Nanobody design against a Glycomyces monooxygenase

The target is an antibiotic biosynthesis monooxygenase from Glycomyces, possibly a single domain of it. Its site consists mainly of two helical stretches rich in alanine, with glycine and leucine nearby and several glutamates at the edges.

Target sequence: MRSHRPHHNARAAPVQSSIGSGYGGAMIVVHAYVYAQTEHREAYRAGLQAMREATLAGDAGCLEYSVWADSDDPDKFVFVERWTDLASLKAHIDAPHHVGASAALEALRARPADIHVFEAEPIDL

Starting nanobody: QVQLQESGGGLVQAGGSLRLSCAASGSILDFYLAGWYRQAPGKQREFVAISHEDETPYAGSVKGRFTISRDNAKNTVYLQMNSLEPEDTAVYYCNVLAEGTFYWGQGTQVTVSA

A model of the two together, with the target as the first chain:
């Protein structure tokens, strides 16, 4: 069944209606909310950027890994991530670069990360 | 590519001092972040000190006794540890953020005897 396209169209890309993982296009979506201590916000942002760069450079199965700042609270950030499958996400969590960056950045956080993980499929609107 | 090597650990009596060094190899000339962490047997790794620009946060248990500093000309980060206590016994690790990546050293043992 070709459920979706995704989106297509209309653009340069051809119809891409399926994702190769899991035979149905399911993917893993992560929203991870993280909070800097105000006085260390710039150091914290640099660390988040380093984690993004390392993830995009080396973590297999990463479809998206972006870091956004809240429009009202300059100490609040969110990772928006998409992964081909849960195994890829678990490998990322255990990767040396992720373990090291998380340990280094813990002291700069104002509060624990609030992490939400979903299994999802893209749909057309 | 950066490799970090800690040195300066050892055995010292309570009340004594040690100075740890963390030397970076490679072509890094400026650390954006540098930090010291420690791990005692059976405990989780804990934050000790971070150096970032003018900010030098310290763990409460070491504030006033420990001082982080760095010498960018030597690609080296230091931890001066004064008034050492048995509770400071741990493996001490440095890290730096450089070239968009965090790097960790292998650790140096500090043992403080009563």
């Amino acid at each position: 069944m070709r459920s979706h396209r995704p989106h297509h169209n209309a653009r340069a890309a051809p119809v891409q209606s399926s994702i190769g993982s899991g035979y149905g296009g399911a993917m893993i979506v992560v929203h991870a909310y993280v909070y800097a201590q105000t006085e260390h916000r710039e150091a914290y942002r640099a660390g988040l950027q380093a984690m993004r760069e390392a993830t995009l450079a080396g973590d297999a199965g990463c479809l998206e890994y972006s870091v956004w700042a809240d429009s009202d609270d300059p100490d609040k950030f969110v990772f928006v991530e998409r992964w081909t499958d849960l195994a890829s996400l678990k490998a990322h969590i255990d990767a040396p670069h992720h373990v090291g960056a998380s340990a280094a950045l813990e002291a700069l956080r104002a509060r624990p990360a609030d992490i939400h993980v979903f299994e999802a499929e893209p749909i057309d609107l | 590519q950066v490799q970090l090597q800690e040195s300066g650990g050892g055995l010292v009596q309570a009340g004594g001092s040690l100075r740890l060094s963390c030397a970076a190899s490679g072509s890094i000339l400026d650390f954006y972040l540098a930090g010291w962490y420690r791990q005692a047997p059976g405990k989780q790794r804990e934050f000790v000190a971070i150096s970032h620009e003018d900010e030098t946060p310290y763990a409460g248990s070491v504030k006033g006794r420990f001082t982080i500093s760095r010498d960018n000309a030597k690609n080296t980060v230091y931890l001066q540890m004064n008034s050492l206590e048995p509770e400071d016994t741990a493996v001490y690790y440095c890290n730096v953020l450089a070239e968009g990546t965090f790097y960790w050293g292998q650790g140096t043992q500090v043992t403080v005897s009563a």

All structures and binding effects here are computed predictions, not experimental findings. Each candidate is made from and compared with the template, meaning the best design so far. Changes always refer to nanobody residues, and CDR1 to CDR3 are its binding loops.

1. I50→R/H52→Q/L97→Y/F102→W alters CDR2 contacts with target L108, E42 and A43, and CDR3 contacts with target A46, G47, A101, A104 and L105. The combination is predicted to render the nanobody far less potent at binding. No reliable pose emerges, and no single change can be blamed.

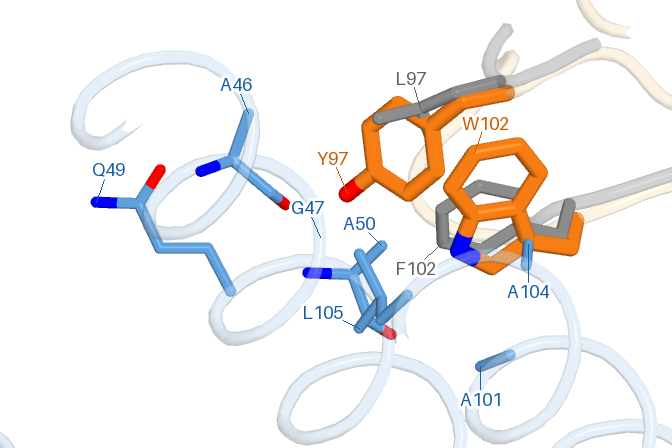
F102→W and L97→Y overlaid on the template's pose near target A46, A101 and L105, with old side chains gray, new ones orange and target residues blue. Each close-up shows one of several predicted models, with close polar atoms joined by dashes; the text goes by what most predictions agree on, which may be fewer bonds.

2. D30→E lengthens a CDR1 acid that has no steady target contact. Predicted binding stays about level, and the template keeps D30. The glutamate also finds no partner, which probably explains the indifference.

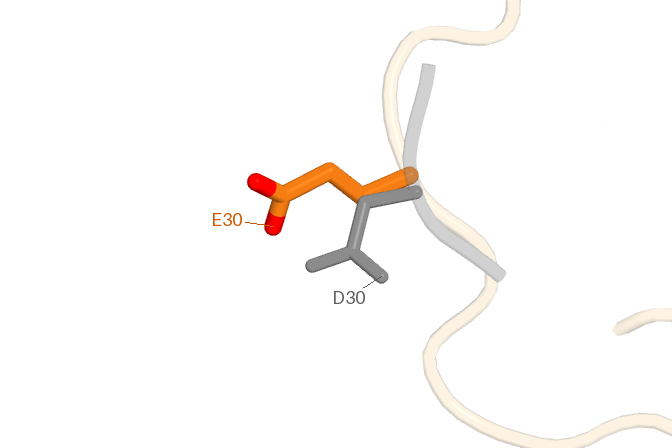
D30→E, with no target residue close enough to draw.

3. E55→G removes a CDR2 side chain that rests against target H40. The variant shows a large gain in predicted affinity and becomes the template. Glycine makes no steady contact, so the benefit may come from removing negative charge near target E39 and E42, or from freeing the loop's backbone.

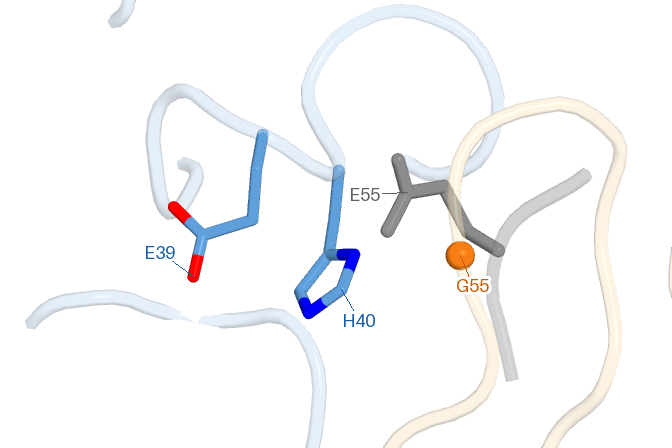
E55→G beside target E39 and H40.

4. L97→N puts a polar amide where a CDR3 leucine meets target A46. The modelled grip is far looser than before, with no dependable pose. Alanine's methyl group offers no hydrogen bond, so it probably suits leucine better.

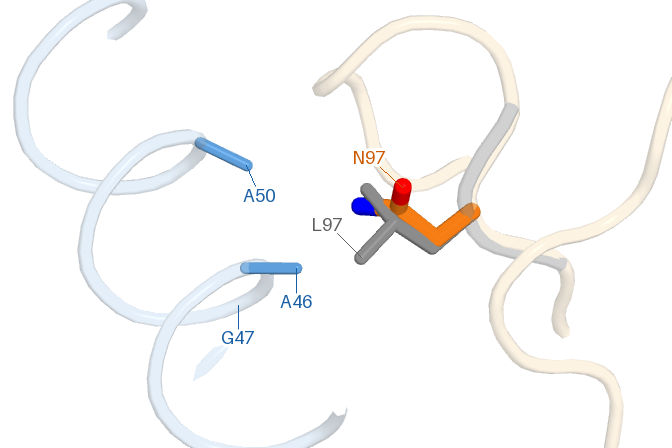
L97→N overlaid on the template's pose near target A46, G47 and A50.

5. Y32→K/I50→K/D54→W/T101→S spans all three loops. Y32 hydrogen-bonds to the backbone of target E42 and contacts that residue, A43 and A46, while I50 meets target L108. D54 grazes target E39 and E42, and T101 grazes target A50. Carrying these changes, the nanobody is expected to attach far less firmly. Its placement is uncertain, and lysines at nonpolar contacts are one possible cause.

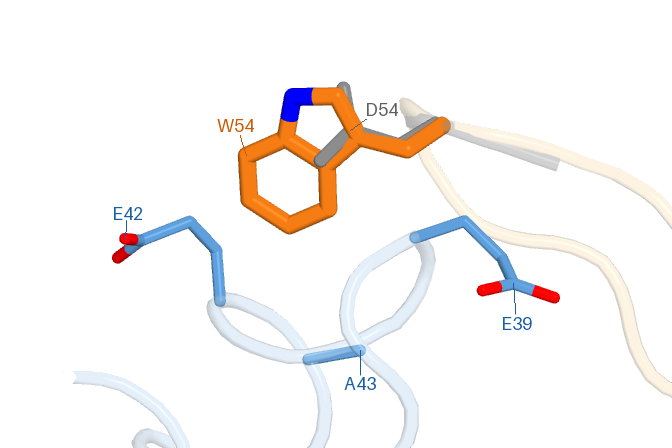
D54→W overlaid on the template's pose near target E39, E42 and A43.

6. D54→T/P57→Y/G100→D/F102→I alters CDR2 beside target E39, H40 and E42. In CDR3, G100 brushes target A50, and F102 covers target G47, A50, A101, A104 and L105. Following these changes, the modelled complex is far less stable and has no clear geometry. Losing the aromatic ring may contribute.

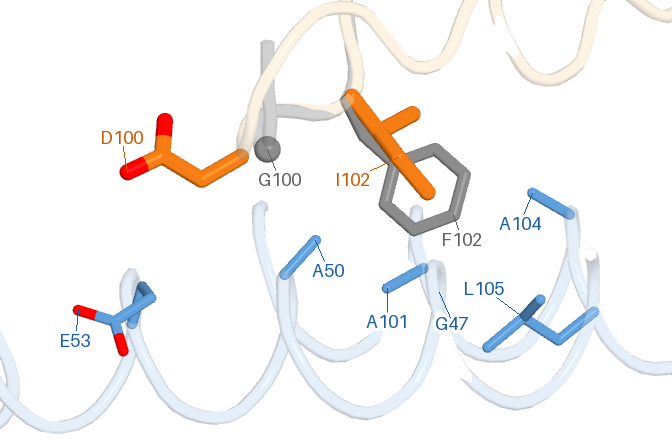
F102→I and G100→D overlaid on the template's pose near target A50, E53 and L105.

7. I50→R alone replaces the CDR2 isoleucine lying against target L108. It renders the nanobody a far weaker binder in the prediction. No trustworthy pose results, plausibly because a long, charged side chain fits this hydrophobic contact poorly.

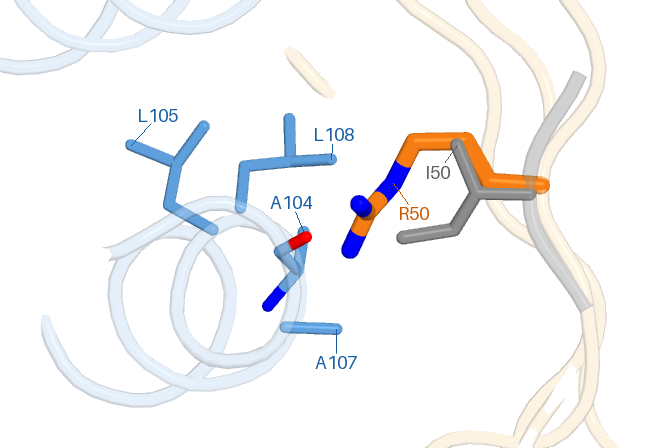
I50→R overlaid on the template's pose near target A104, A107 and L108.

8. Y32→W/L33→W/P57→T/F102→Q enlarges CDR1 residues beside target E42, A43, A46 and L108, and replaces both the proline on target H40 and the ring spanning the helices. Predicted binding moves sharply downward. The new contacts cannot be assigned, though crowding and lost hydrophobic surface could both matter.

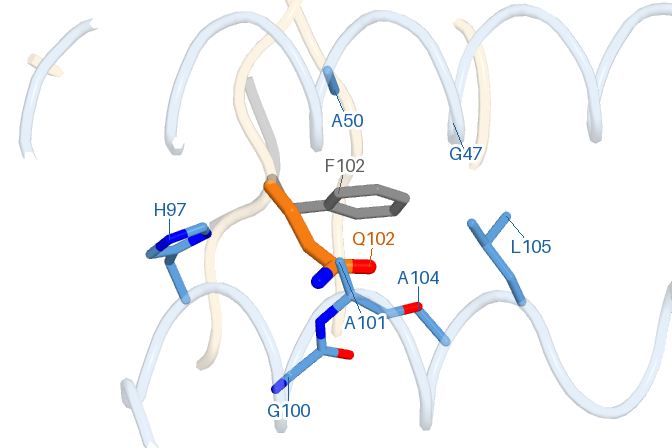
F102→Q overlaid on the template's pose near target G47, A101 and L105.

9. F102→L puts a smaller, branched side chain in place of the CDR3 ring reaching from target G47 to L105. The variant suffers a large loss in computed affinity and has no reliable pose. Hydrophobicity alone seems insufficient here.

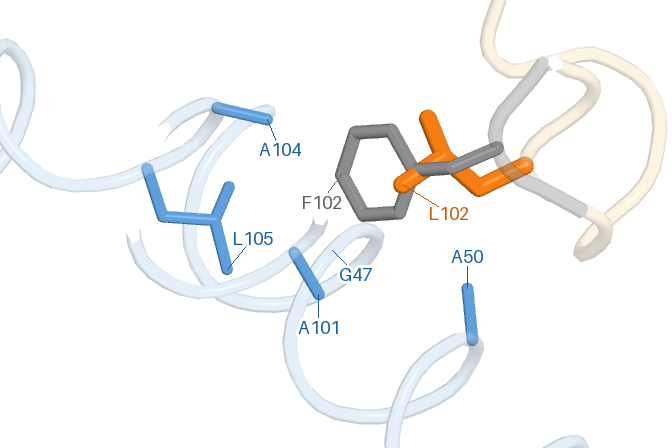
F102→L with target G47, A50, A101, A104 and L105.

10. L97→Y exchanges the CDR3 leucine on target A46 for an aromatic residue. The predicted grip is much looser than the template's. The pose is unresolved, but tyrosine may be too bulky this close to the helix.

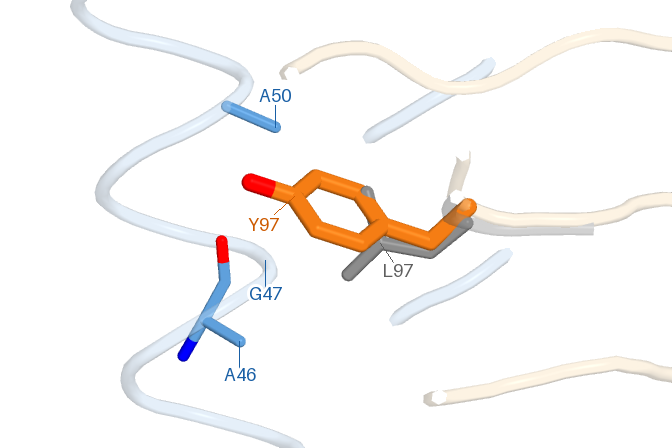
L97→Y overlaid on the template's pose near target A46, G47 and A50.

11. L97→R brings positive charge to the same contact with target A46. With it, the nanobody is expected to attach far less firmly, and no definite pose appears. Together with asparagine and tyrosine, this suggests a need for a medium-sized, nonpolar side chain.

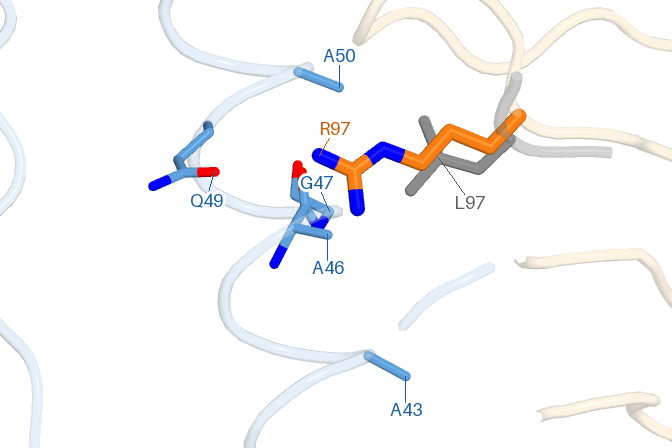
L97→R overlaid on the template's pose near target A43, A46 and Q49.

12. I50→W enlarges the hydrophobic CDR2 residue facing target L108. Following the change, the complex is predicted to be far less stable, with uncertain geometry. Since arginine is also larger than isoleucine, limited room could explain both results.

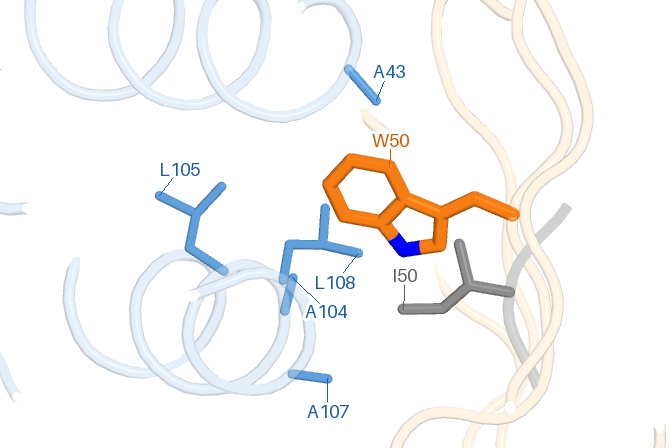
I50→W with target A43, L105 and L108.

13. H52→F/G55→L/G100→A/T101→V makes CDR2 and CDR3 more hydrophobic. H52 hydrogen-bonds to target H40 and contacts target A43, G55 has no steady partner, and G100 and T101 skim target A50. The set renders predicted binding far weaker, leaving no credible pose. Losing the hydrogen bond or glycine's flexibility may be responsible.

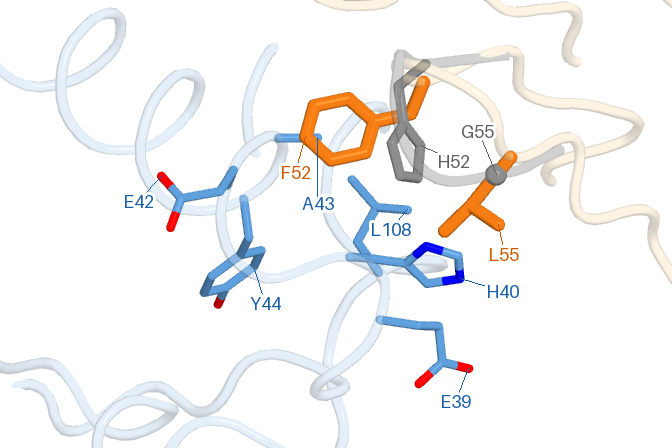
H52→F and G55→L overlaid on the template's pose near target E39, H40 and A43.

14. F102→M substitutes a flexible chain for the ring on target G47, A50, A101, A104 and L105. Predicted binding moves downward, though less than with leucine. Methionine keeps target A101, A104 and L105 but loses G47 and A50, and nanobody framework W104 loses target A103. The ring's value appears to lie in bridging both helices.

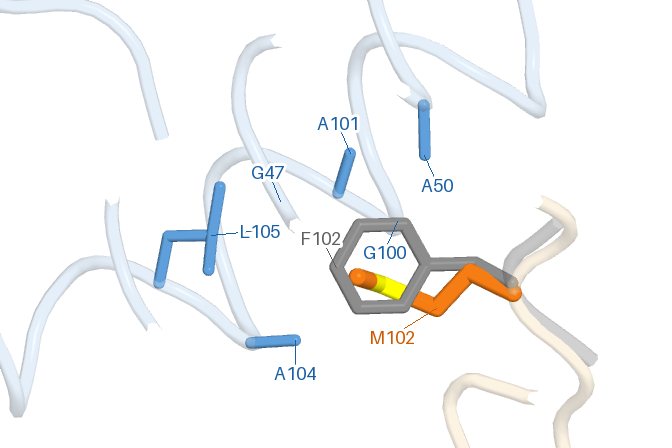
F102→M with target G47, A50, A101, A104 and L105.

15. G100→N adds an amide where a CDR3 glycine just reaches target A50. The variant gains predicted affinity and becomes the template. Asparagine lightly touches target Q49, A50 and E53, while nanobody W104 loses target A103. A polar group may suit this polar edge, but such faint contacts do not fully explain the gain.

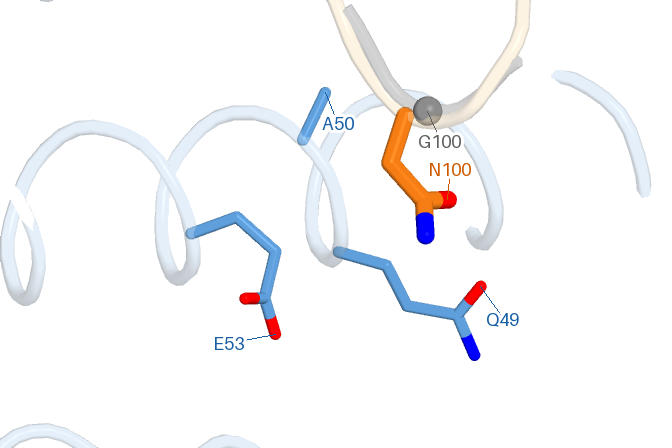
G100→N beside target Q49, A50 and E53.

16. H52→Y/D54→R/N100→T/F102→K replaces the hydrogen-bond partner of target H40, two residues grazing the site's acidic edges, and the bridging ring. The modelled grip is far looser, with no settled pose. Lysine among the target's nonpolar residues is a plausible liability, though its effect is not isolated.

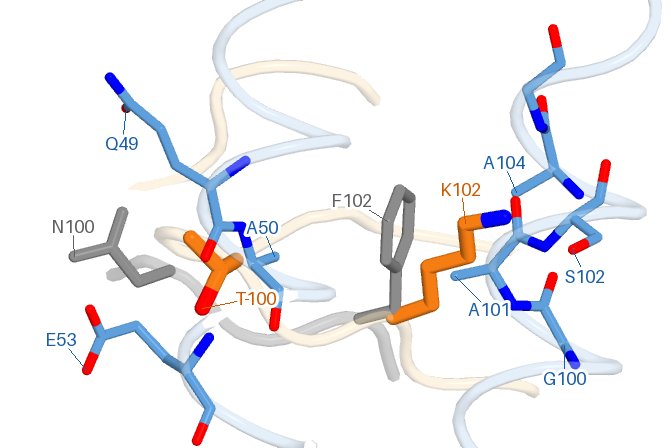
F102→K and N100→T overlaid on the template's pose near target A50, E53 and A101.

17. I28→N/Y32→V/L33→I/E53→D changes three CDR1 residues and one in CDR2. Y32 rests on target A46, L33 grazes target A43 and L108, and nanobody I28 and E53 lack steady contacts. Carrying these changes, the nanobody is predicted to attach more firmly, and it becomes the template. I33 now sits against target A43, V32 only brushes target A46, and nanobody W104 regains target A103. Compact side chains may improve the seating, but no one change can take the credit.

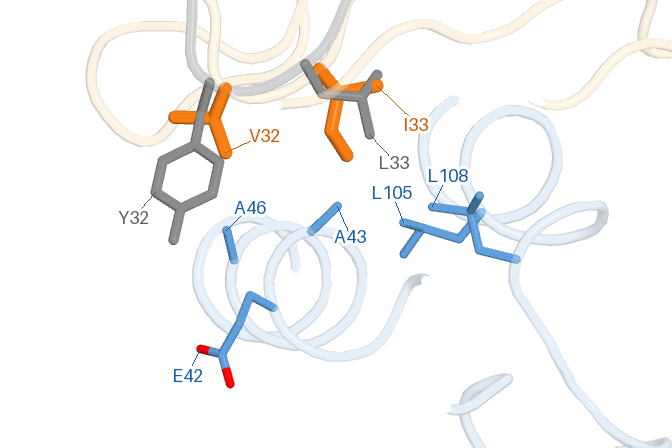
L33→I and Y32→V with target A43, A46 and L108.

18. N100→R replaces the CDR3 amide lightly touching target A46, Q49, A50 and E53. Afterwards the modelled complex is about equally stable, so the template keeps N100. Arginine hydrogen-bonds to target Q49 and forms a salt bridge with target E53. The cost of shedding water and ordering a long side chain may cancel these gains.

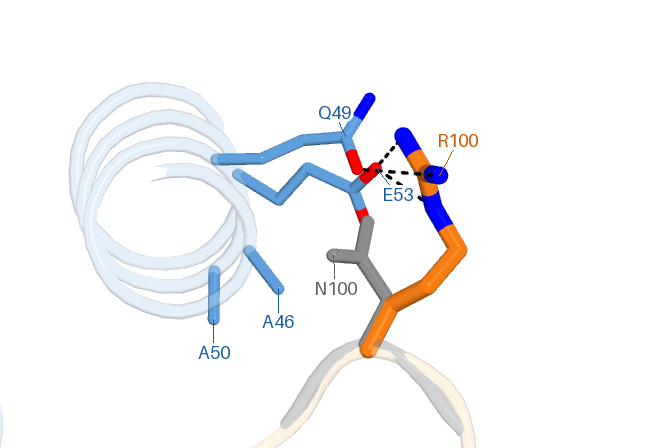
N100→R with target A46, Q49, A50 and E53.

19. L29→S/G55→K/A98→V/N100→D changes one residue without steady contacts in each loop, plus the asparagine near target Q49 and E53. The variant shows a large loss in predicted affinity and is not kept. K55 grazes target E39, S29 and V98 find no steady partners, and D100 lies against target E53. Repulsion between these two acids may contribute, as may altered loop shapes.

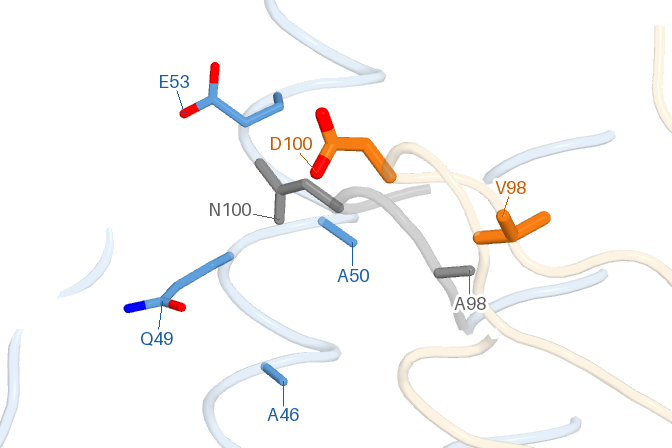
N100→D and A98→V with target Q49, A50 and E53.

Candidate 17 is the best design, carrying I28→N/Y32→V/L33→I/E53→D/E55→G/G100→N. It is predicted to bind far better than the start, with a confidently modelled interface.

Final nanobody: QVQLQESGGGLVQAGGSLRLSCAASGSNLDFVIAGWYRQAPGKQREFVAISHDDGTPYAGSVKGRFTISRDNAKNTVYLQMNSLEPEDTAVYYCNVLAENTFYWGQGTQVTVSA

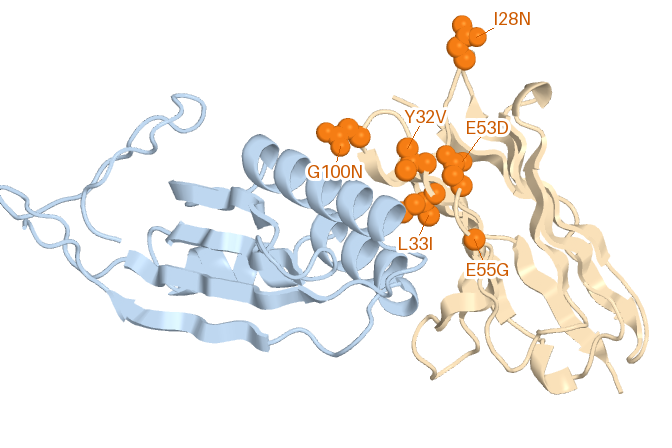
The final complex, with the target pale blue, the nanobody pale orange and side chains differing from the start as orange spheres.

The predictions favor closely fitted hydrophobic side chains on this target's helices: F102 bridging both, L97 on target A46, and I50 on target L108. I33 adds contact with target A43, while H52 hydrogen-bonds to target H40 and P57 rests against it, although these three positions vary only in combinations. The framework also contributes and remains untested: Y37 hydrogen-bonds to the backbone of target A104, F47 meets target A107, and W104 covers target G100, A103 and A104.

At the edges, the predictions prefer glycine to glutamate at nanobody position 55, and a polar asparagine at 100, where arginine does about as well. They argue against bulkier residues at 50, polar or bulky ones at 97, and giving up the phenylalanine ring at 102. More tentatively, they disfavor an acid at 100, facing target E53.